The binder covers a surface of the target, a DUF2577 domain-containing protein from Lachnospiraceae, that runs along the largely nonpolar face of an N-terminal helix and onto neighbouring loops and strands, where aromatic side chains lie beside acidic ones.

Target sequence: MAFDSNDGVSRLAAALDSRMKQHADKPLCLDFAEIQADGSLLSNTFPIAIPKEDYRVCRQLTLGKTGDAFCDVQTEHSGKAYLPESMRQLQAGDRVLIAWVQDTAVVIDIITRPV

Starting binder: GRFVEVVYATMLRTKNPEIREAAAHVGEDFLRVERDGDAYRFLIPDDDGRPRLSVRAASKSRLRRFFYFLIRILLQ

Backbone model:
């Protein structure tokens, strides 16, 4: 081809800048992902596992482990309510629905096969 | 580093033929990351060292977020 390296660099830079501007106002994209053994987030379409400090999780997935006591029960029979499996926090092996909100992946919920 | 390698590989596979052809012509070495005090810059400099694209990230975490954004737009 007849391009010199400065022409190629300028074309690449301009094309990337144009692409970034095109997508500056498209902040939301849904995807599926899986929580890895080290806590990182790996989506089907993203080439890098996202470390724990770089993604966010909806609060209902941060409540604790199955069986944790989470409140006191004030009835005739004083006791505690314990966190059921359906309300447990995110853990390794979970398949999840995520949203990309601008530059941040947000884990929305754990997904399962239908019952 | 690792992010630059992933970004370049993604450029070579992107659906945008202008980016794909330019990246193949230019090569990976034109994608640079530099420290700027406590901040970082992602650069595409020309042969004279002039930045044709320059993005400043105030921290390493912000730089990683920029790379996630860049990878996402290239995959679309």
């Amino acid at each position: 081809m007849a391009f010199d390296s400065n022409d190629g660099v300028s074309r690449l830079a301009a094309a990337l800048d144009s692409r970034m501007k095109q997508h500056a106002d498209k902040p939301l994209c849904l995807d599926f992902a899986e929580i890895q053994a080290d806590g990182s987030l790996l989506s089907n379409t993203f080439p890098i596992a996202i470390p724990k400090e770089d993604y966010r999780v909806c609060r209902q997935l941060t409540l604790g482990k199955t069986g944790d006591a989470f409140c006191d029960v004030q009835t005739e029979h004083s006791g505690k309510a314990y966190l059921p499996e359906s309300m447990r926090q995110l853990q390794a092996g979970d398949r999840v629905l995520i949203a990309w909100v601008q530059d941040t992946a947000v884990v929305i919920d754990i997904i399962t096969r239908p019952v | 580093g690792r992010f630059v390698e992933v970004v370049y590989a993604t450029m070579l596979r992107t659906k945008n033929p202008e980016i794909r052809e330019a990246a193949a012509h230019v090569g990976e070495d034109f994608l640079r990351v530099e420290r700027d005090g406590d901040a970082y810059r992602f650069l595409i400099p020309d042969d004279d060292g002039r930045p044709r694209l320059s993005v400043r990230a105030a921290s390493k975490s912000r730089l990683r977020r920029f790379f996630y954004f860049l990878i996402r737009i290239l995959l679309q």

All structures and binding changes here come from a model's assessment of predicted interfaces, and none is measured. Each step mutates the parent sequence, meaning the best binder so far.

## Step 1: position 52

The mutation is R to W at position 52, in strand 3, where the arginine rests against target V9. The predicted effect is negative, so the parent sequence stays. The tryptophan reaches target A13 and A14 instead, while binder I44 loses target L12 and the binder loop at D46 and D47 loosens its hold on target N6. The bulky ring probably unsettles its neighbours.

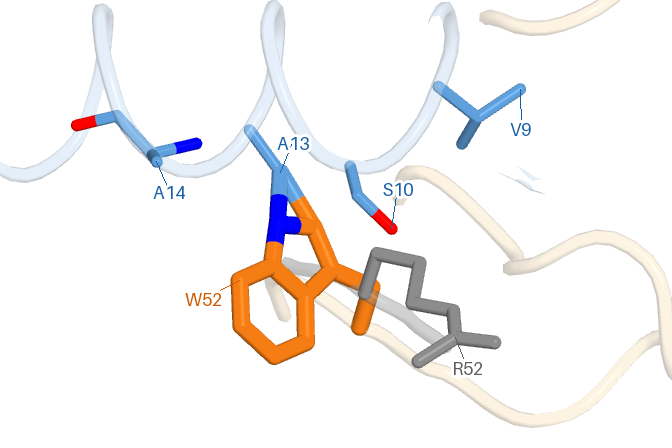
R to W at position 52, with the old side chain gray, the new one orange, and target V9, S10, A13 and A14 blue. Only one of the repeated predictions is pictured each time, with dashes for its possible hydrogen bonds; some don't hold up in repeat predictions, and the text doesn't count them.

## Step 2: positions 69 and 72

Helix 3 takes F to V at position 69 and R to F at position 72. Binder F69 touches target M20, and R72 lies against target F46 and W100 while hydrogen bonding to the Q102 backbone. The pair has a negative predicted effect and is dropped. V69 meets target H23 and D103, and F72 meets H23, C29 and W100. These contacts may not repay the lost hydrogen bond and the packing on M20 and F46.

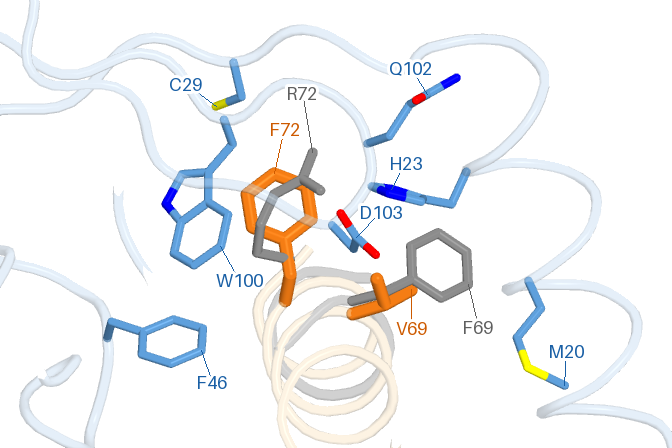
F to V at position 69 and R to F at position 72, among target M20, H23, F46, W100 and Q102.

## Step 3: positions 64 and 72

R to E at position 64 replaces a helix 3 residue salt-bridged to target D54, and R to W at position 72 replaces the partner of target F46, W100 and Q102. The predicted effect is strongly negative, and neither is kept. The model cannot place this binder reliably. Repulsion between E64 and target D54 is plausible, but the tryptophan could also be responsible.

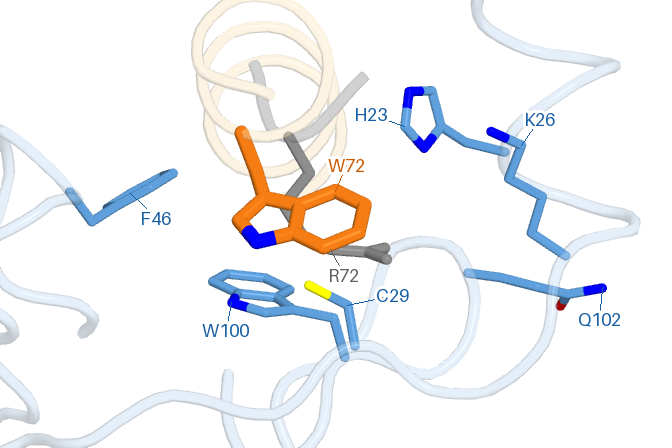
R to W at position 72, with target H23, F46, W100 and Q102.

## Step 4: positions 3 and 73

This step combines F to Y at position 3, in helix 1 against target I48, with I to D at position 73, in helix 3 against target R19, M20 and H23. Their predicted effect is negative, leaving the parent sequence unchanged. Y3 still touches I48. D73 forms salt bridges with target R19 and K26 but gives up M20 and H23, and binder L70 also loses M20. Nonpolar coverage may matter more here than added charge pairs.

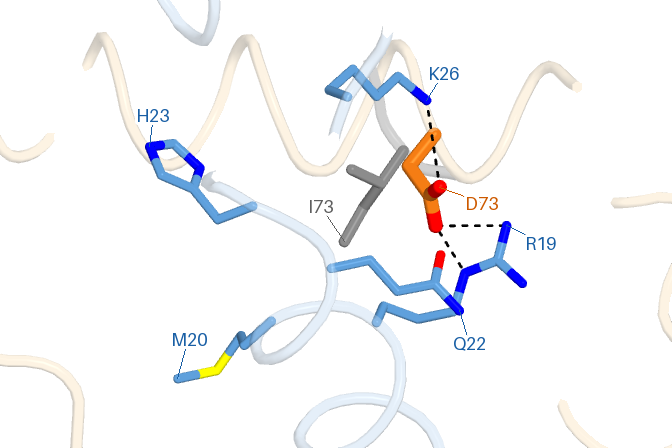
I to D at position 73, beside target R19, M20, H23 and K26.

## Step 5: position 65

Next is R to D at position 65, in helix 3. The arginine touches target D103 and hydrogen bonds to T104, but sits near the like charge of target R56. The predicted effect is large and negative, and the mutation is discarded. No dependable binding arrangement emerges. Although aspartate might complement R56, it probably comes too close to the target's acidic D54 and D103.

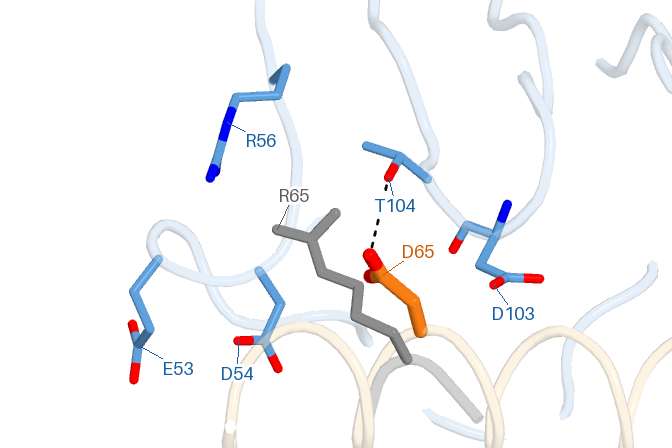
R to D at position 65, with target D54, R56, D103 and T104.

## Step 6: position 53

L to V at position 53 shortens a strand 3 side chain that spans target A13, L16 and M20. With a negative predicted effect, it is not carried forward. Valine reaches only A13, which suggests that leucine's extra length is needed to cover successive turns of the target helix.

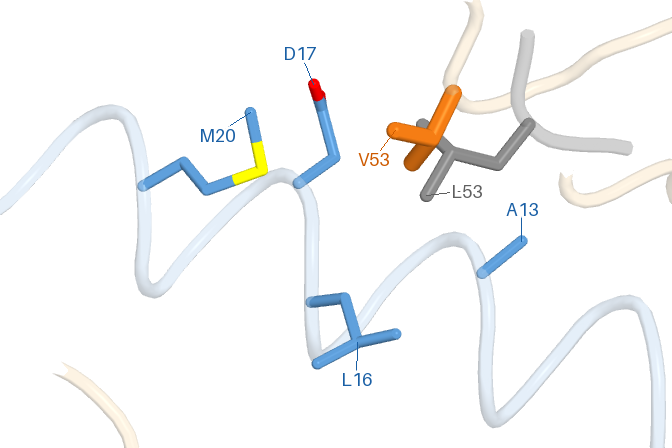
L to V at position 53, facing target A13, L16, D17 and M20.

## Step 7: positions 26, 68 and 71

Three side chains grow: V to L at position 26, Y to W at position 68 and I to W at position 71. Binder V26, in a loop, touches target G8, V9 and L12. In helix 3, Y68 sits among target F46, I50 and W100 and hydrogen bonds to D54, while I71 contacts target F46 and P47.

The combined predicted effect is negative, and all three are dropped. L26 trades G8 and L12 for target F3 and S5, W68 adds target P51 but loses the hydrogen bond, and W71 adds target T45. Extra bulk seems a poor substitute for the original fit, though no single mutation can be blamed.

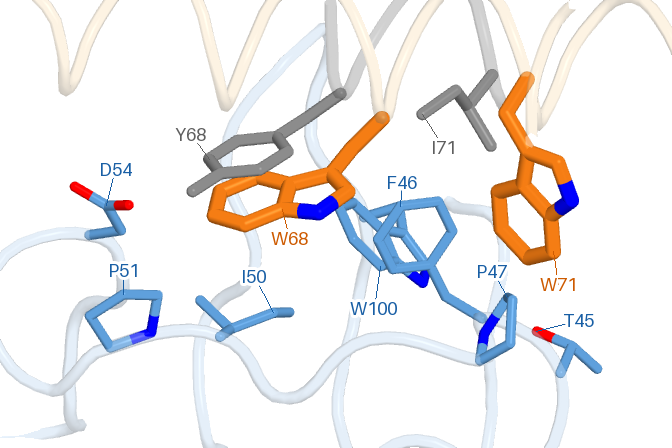
Y to W at position 68 and I to W at position 71, with target T45, F46, P47, P51 and D54.

## Step 8: position 3

F to Y at position 3 now comes alone, at the helix 1 contact with target I48. The predicted effect is positive, and Y3 enters the parent sequence. Tyrosine touches the same residue with no new hydrogen bond to the target, so the contacts do not explain the gain. The result does point to the aspartate at position 73 as the liability in step 4.

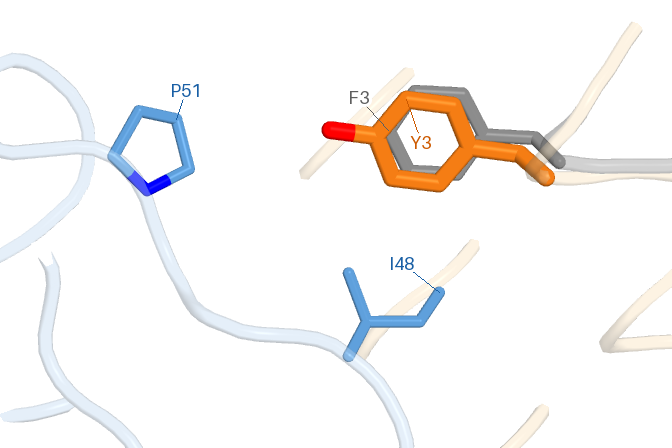
F to Y at position 3, near target I48 and P51.

## Step 9: positions 16, 61 and 65

The mutations are N to D at position 16, S to K at position 61 and R to H at position 65. Binder N16, in a loop, has no stable target contact, S61 in helix 3 only grazes target D54, and R65 touches target D103 near R56.

Together they have a positive predicted effect, and all three are kept. D16 forms a salt bridge with target R19. K61 pairs with target D54 and hydrogen bonds to the E53 backbone. H65 fits against target D54, D103 and T104, bonding to the D103 backbone, and binder R62 gains a salt bridge to D103. Better charge matching, including relief of the repulsion from R56, is the likely reason, but the credit belongs to the set.

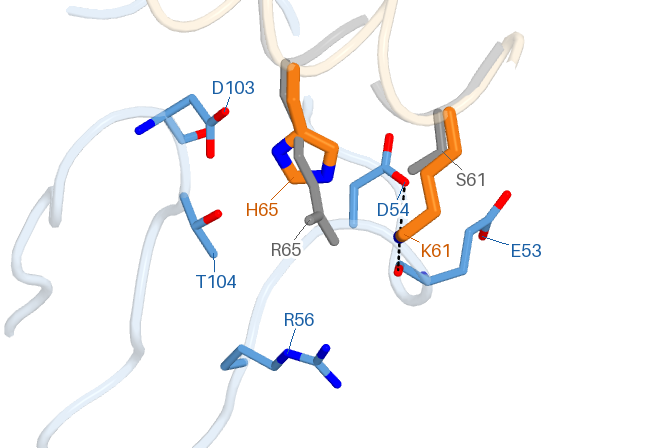
S to K at position 61 and R to H at position 65, with target E53, D54, R56, D103 and T104.

## Step 10: position 19

I to G at position 19 removes a helix 2 side chain that leans on target A15 and L16. The predicted effect is sharply negative, so isoleucine stays. The model finds no convincing placement for the variant. Glycine probably both empties a nonpolar contact and destabilizes the binder's helix.

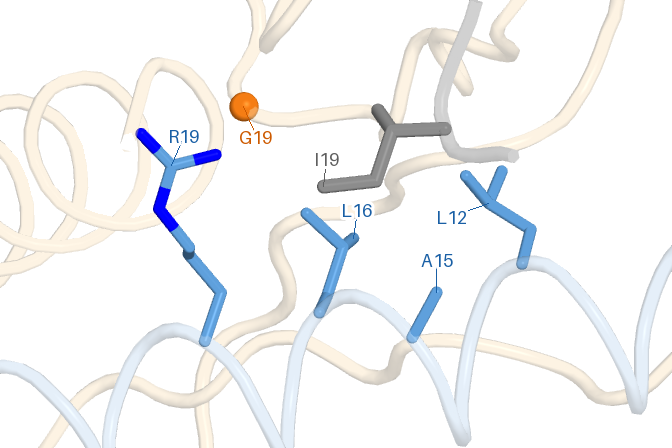
I to G at position 19, with the variant laid onto the parent's pose beside target L12, A15, L16 and R19.

## Step 11: positions 16 and 69

D to G at position 16 replaces the salt-bridge partner of target R19, and F to W at position 69 enlarges the ring touching target M20 and D103. A strongly negative predicted effect rules the pair out. G16 makes no lasting contact, W69 keeps the same partners, and the binder loses contacts at target V9, R11 and L12. The missing bridge, a looser loop or crowding by tryptophan could each contribute.

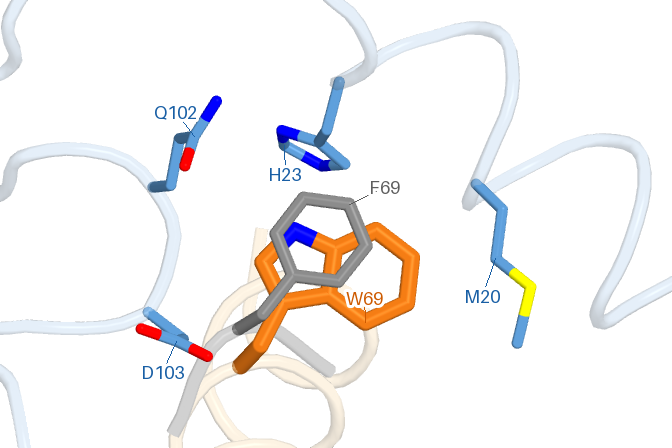
F to W at position 69, among target M20, H23, Q102 and D103.

## Step 12: positions 2, 13 and 69

R to P at position 2 and R to A at position 13 alter helix 1 residues with no persistent target contact, while F to R at position 69 alters the contact with target M20 and D103. The predicted effect is about neutral, and the parent sequence is retained. R69 still touches D103 and hydrogen bonds to the M20 backbone, and binder R64 gains a salt bridge to target E53. These polar gains may offset the loss of the ring.

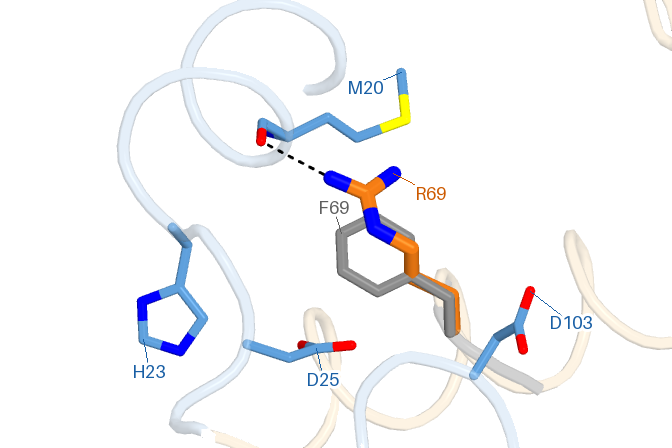
F to R at position 69, with target M20, H23, D25 and D103.

## Step 13: positions 27 and 45

G to S at position 27 changes a loop residue with no regular target partner, and P to V at position 45 changes a strand 2 residue that just brushes target V9. The predicted effect is positive, and both join the parent sequence. Neither new residue adds a contact. Elsewhere, binder M11 reaches target L12, E18 pairs with target R19, and I71 meets target I48. The benefit may be indirect, since serine is less flexible than glycine and valine suits a strand better than proline.

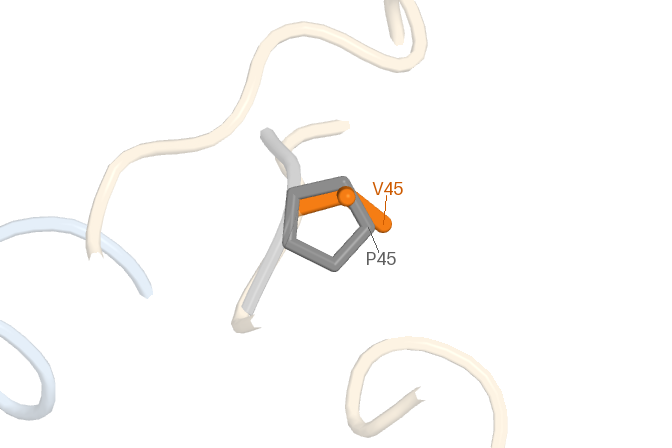
P to V at position 45, with no target residue close enough to be drawn.

## Step 14: positions 30 and 70

Here F to Y at position 30, in a loop against target S5 and V9, accompanies L to E at position 70, in helix 3 against target M20. The predicted effect is heavily negative, and both are rejected. Y30 keeps its partners, but E70 only skims target R19, M20 and H23. The whole binder shifts, and its Y3 and V6 lose target I48. A charge beside the nonpolar M20 is the likelier cause, although it is not tested alone.

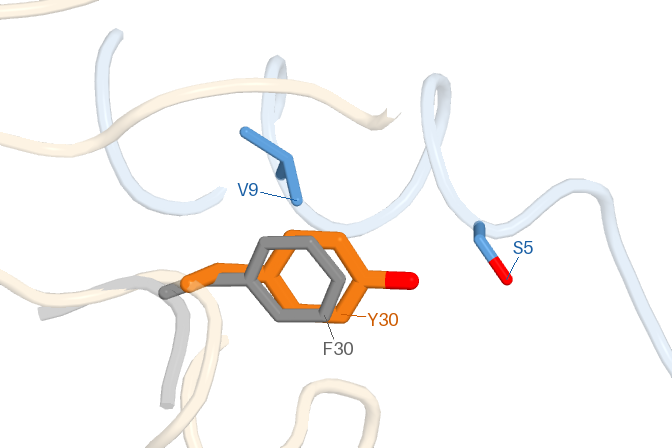
F to Y at position 30, near target S5 and V9, with the old binder laid onto the new pose.

## Step 15: positions 53 and 69

L to R at position 53 comes with F to I at position 69. The leucine covers target A13, L16 and M20, and the phenylalanine touches target M20, H23 and D103. This gives a negative predicted effect, so the parent sequence stands. R53 forms a salt bridge with target D17, and I69 contacts target H23, Q102 and D103. Neither touches M20, again suggesting that a charge pair does not replace nonpolar packing on this helix.

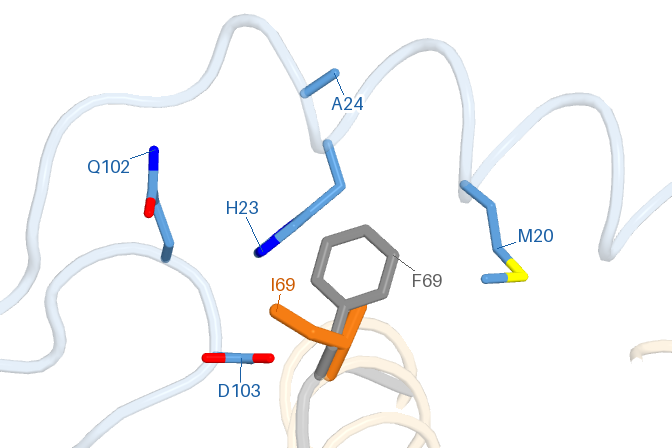
F to I at position 69, beside target M20, H23, Q102 and D103.

## Step 16: positions 24, 61 and 68

The step makes A to G at position 24, K to R at position 61 and Y to R at position 68. Binder A24, in helix 2, has no steady partner, K61 engages target E53 and D54, and Y68 lies among target F46, I50, D54 and W100.

The predicted effect is negative by a wide margin, and none is kept. R61 preserves the lysine's interactions but approaches target R56. R68 retains the tyrosine's neighbours and forms a salt bridge with D54. Charge repulsion, loss of an aromatic ring in a mostly nonpolar site and a glycine-weakened helix are all possible causes.

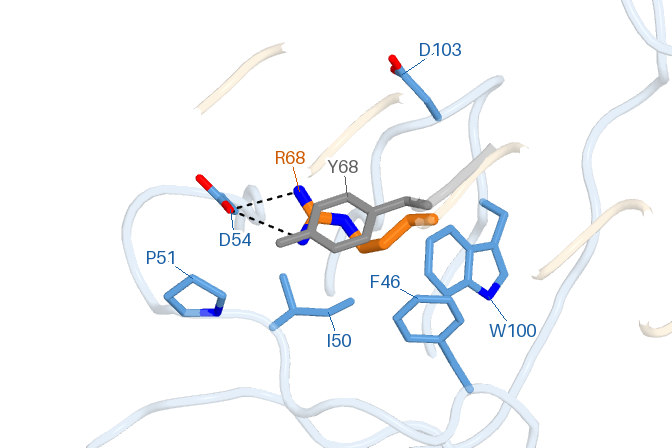
Y to R at position 68, among target F46, I50, D54 and W100.

## Step 17: position 52

R to I at position 52 replaces an arginine that now touches target V9 and hydrogen bonds to S10. The predicted effect is essentially neutral, and arginine remains. Isoleucine contacts target V9 and A13, perhaps trading the hydrogen bond for packing of similar value. It seems easier to accommodate than the tryptophan of step 1.

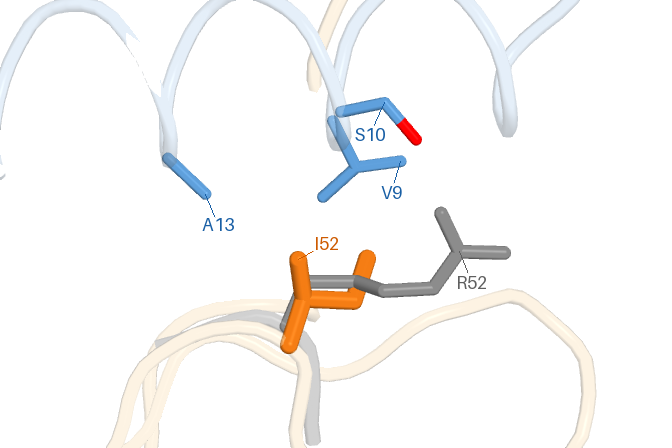
R to I at position 52, facing target V9, S10 and A13.

## Step 18: position 64

R to S at position 64 shortens a helix 3 residue salt-bridged to target D54. Its predicted effect is negative, and it is not adopted. Serine hardly reaches D54, so the bridge appears to matter even with binder K61 engaging the same aspartate.

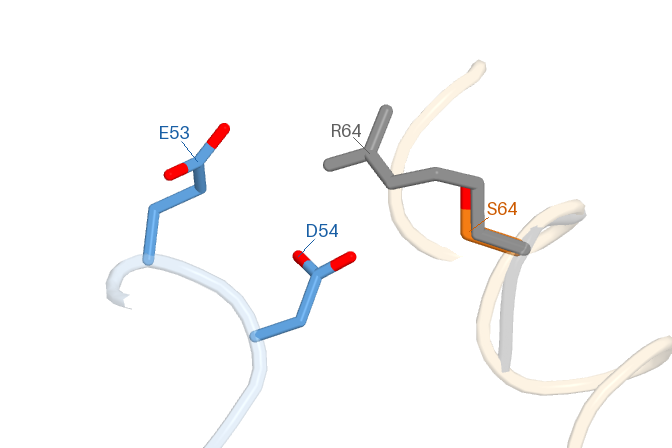
R to S at position 64, near target E53 and D54.

## The resulting binder and what the predictions favor

The best design is the parent sequence from step 13, whose predicted binding is far better than that of the starting binder. It carries Y3, D16, S27, V45, K61 and H65.

Final binder: GRYVEVVYATMLRTKDPEIREAAAHVSEDFLRVERDGDAYRFLIVDDDGRPRLSVRAASKKRLRHFFYFLIRILLQ

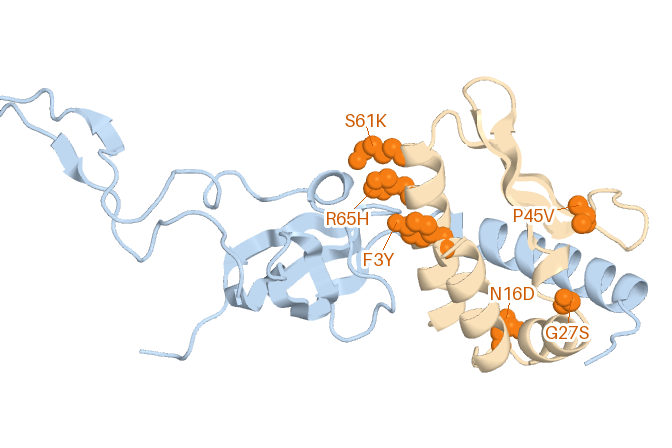
The final complex, with the target pale blue, the binder pale orange and the side chains that differ from the start as orange spheres.

Along the target helix from V9 to M20, the predictions favor nonpolar side chains long enough to cover the surface. Binder I19 and L53 have the most direct support, followed by I73 and, less certainly, L70. Designs that shorten these residues or give them a charge fare worse, even when a salt bridge forms. Acidic partners for target R19 fit better at binder positions 16 and 18.

Around target F46, I48 and W100, the favored design uses tyrosines at positions 3 and 68, isoleucine at 71 and arginine at 72, although the last three are only varied alongside other mutations. Facing target E53, D54 and D103, the predictions favor basic or hydrogen-bonding side chains, as in K61, R64 and H65. They argue against acids at that patch, glycine in helix 2, and extra bulk such as tryptophan at position 52.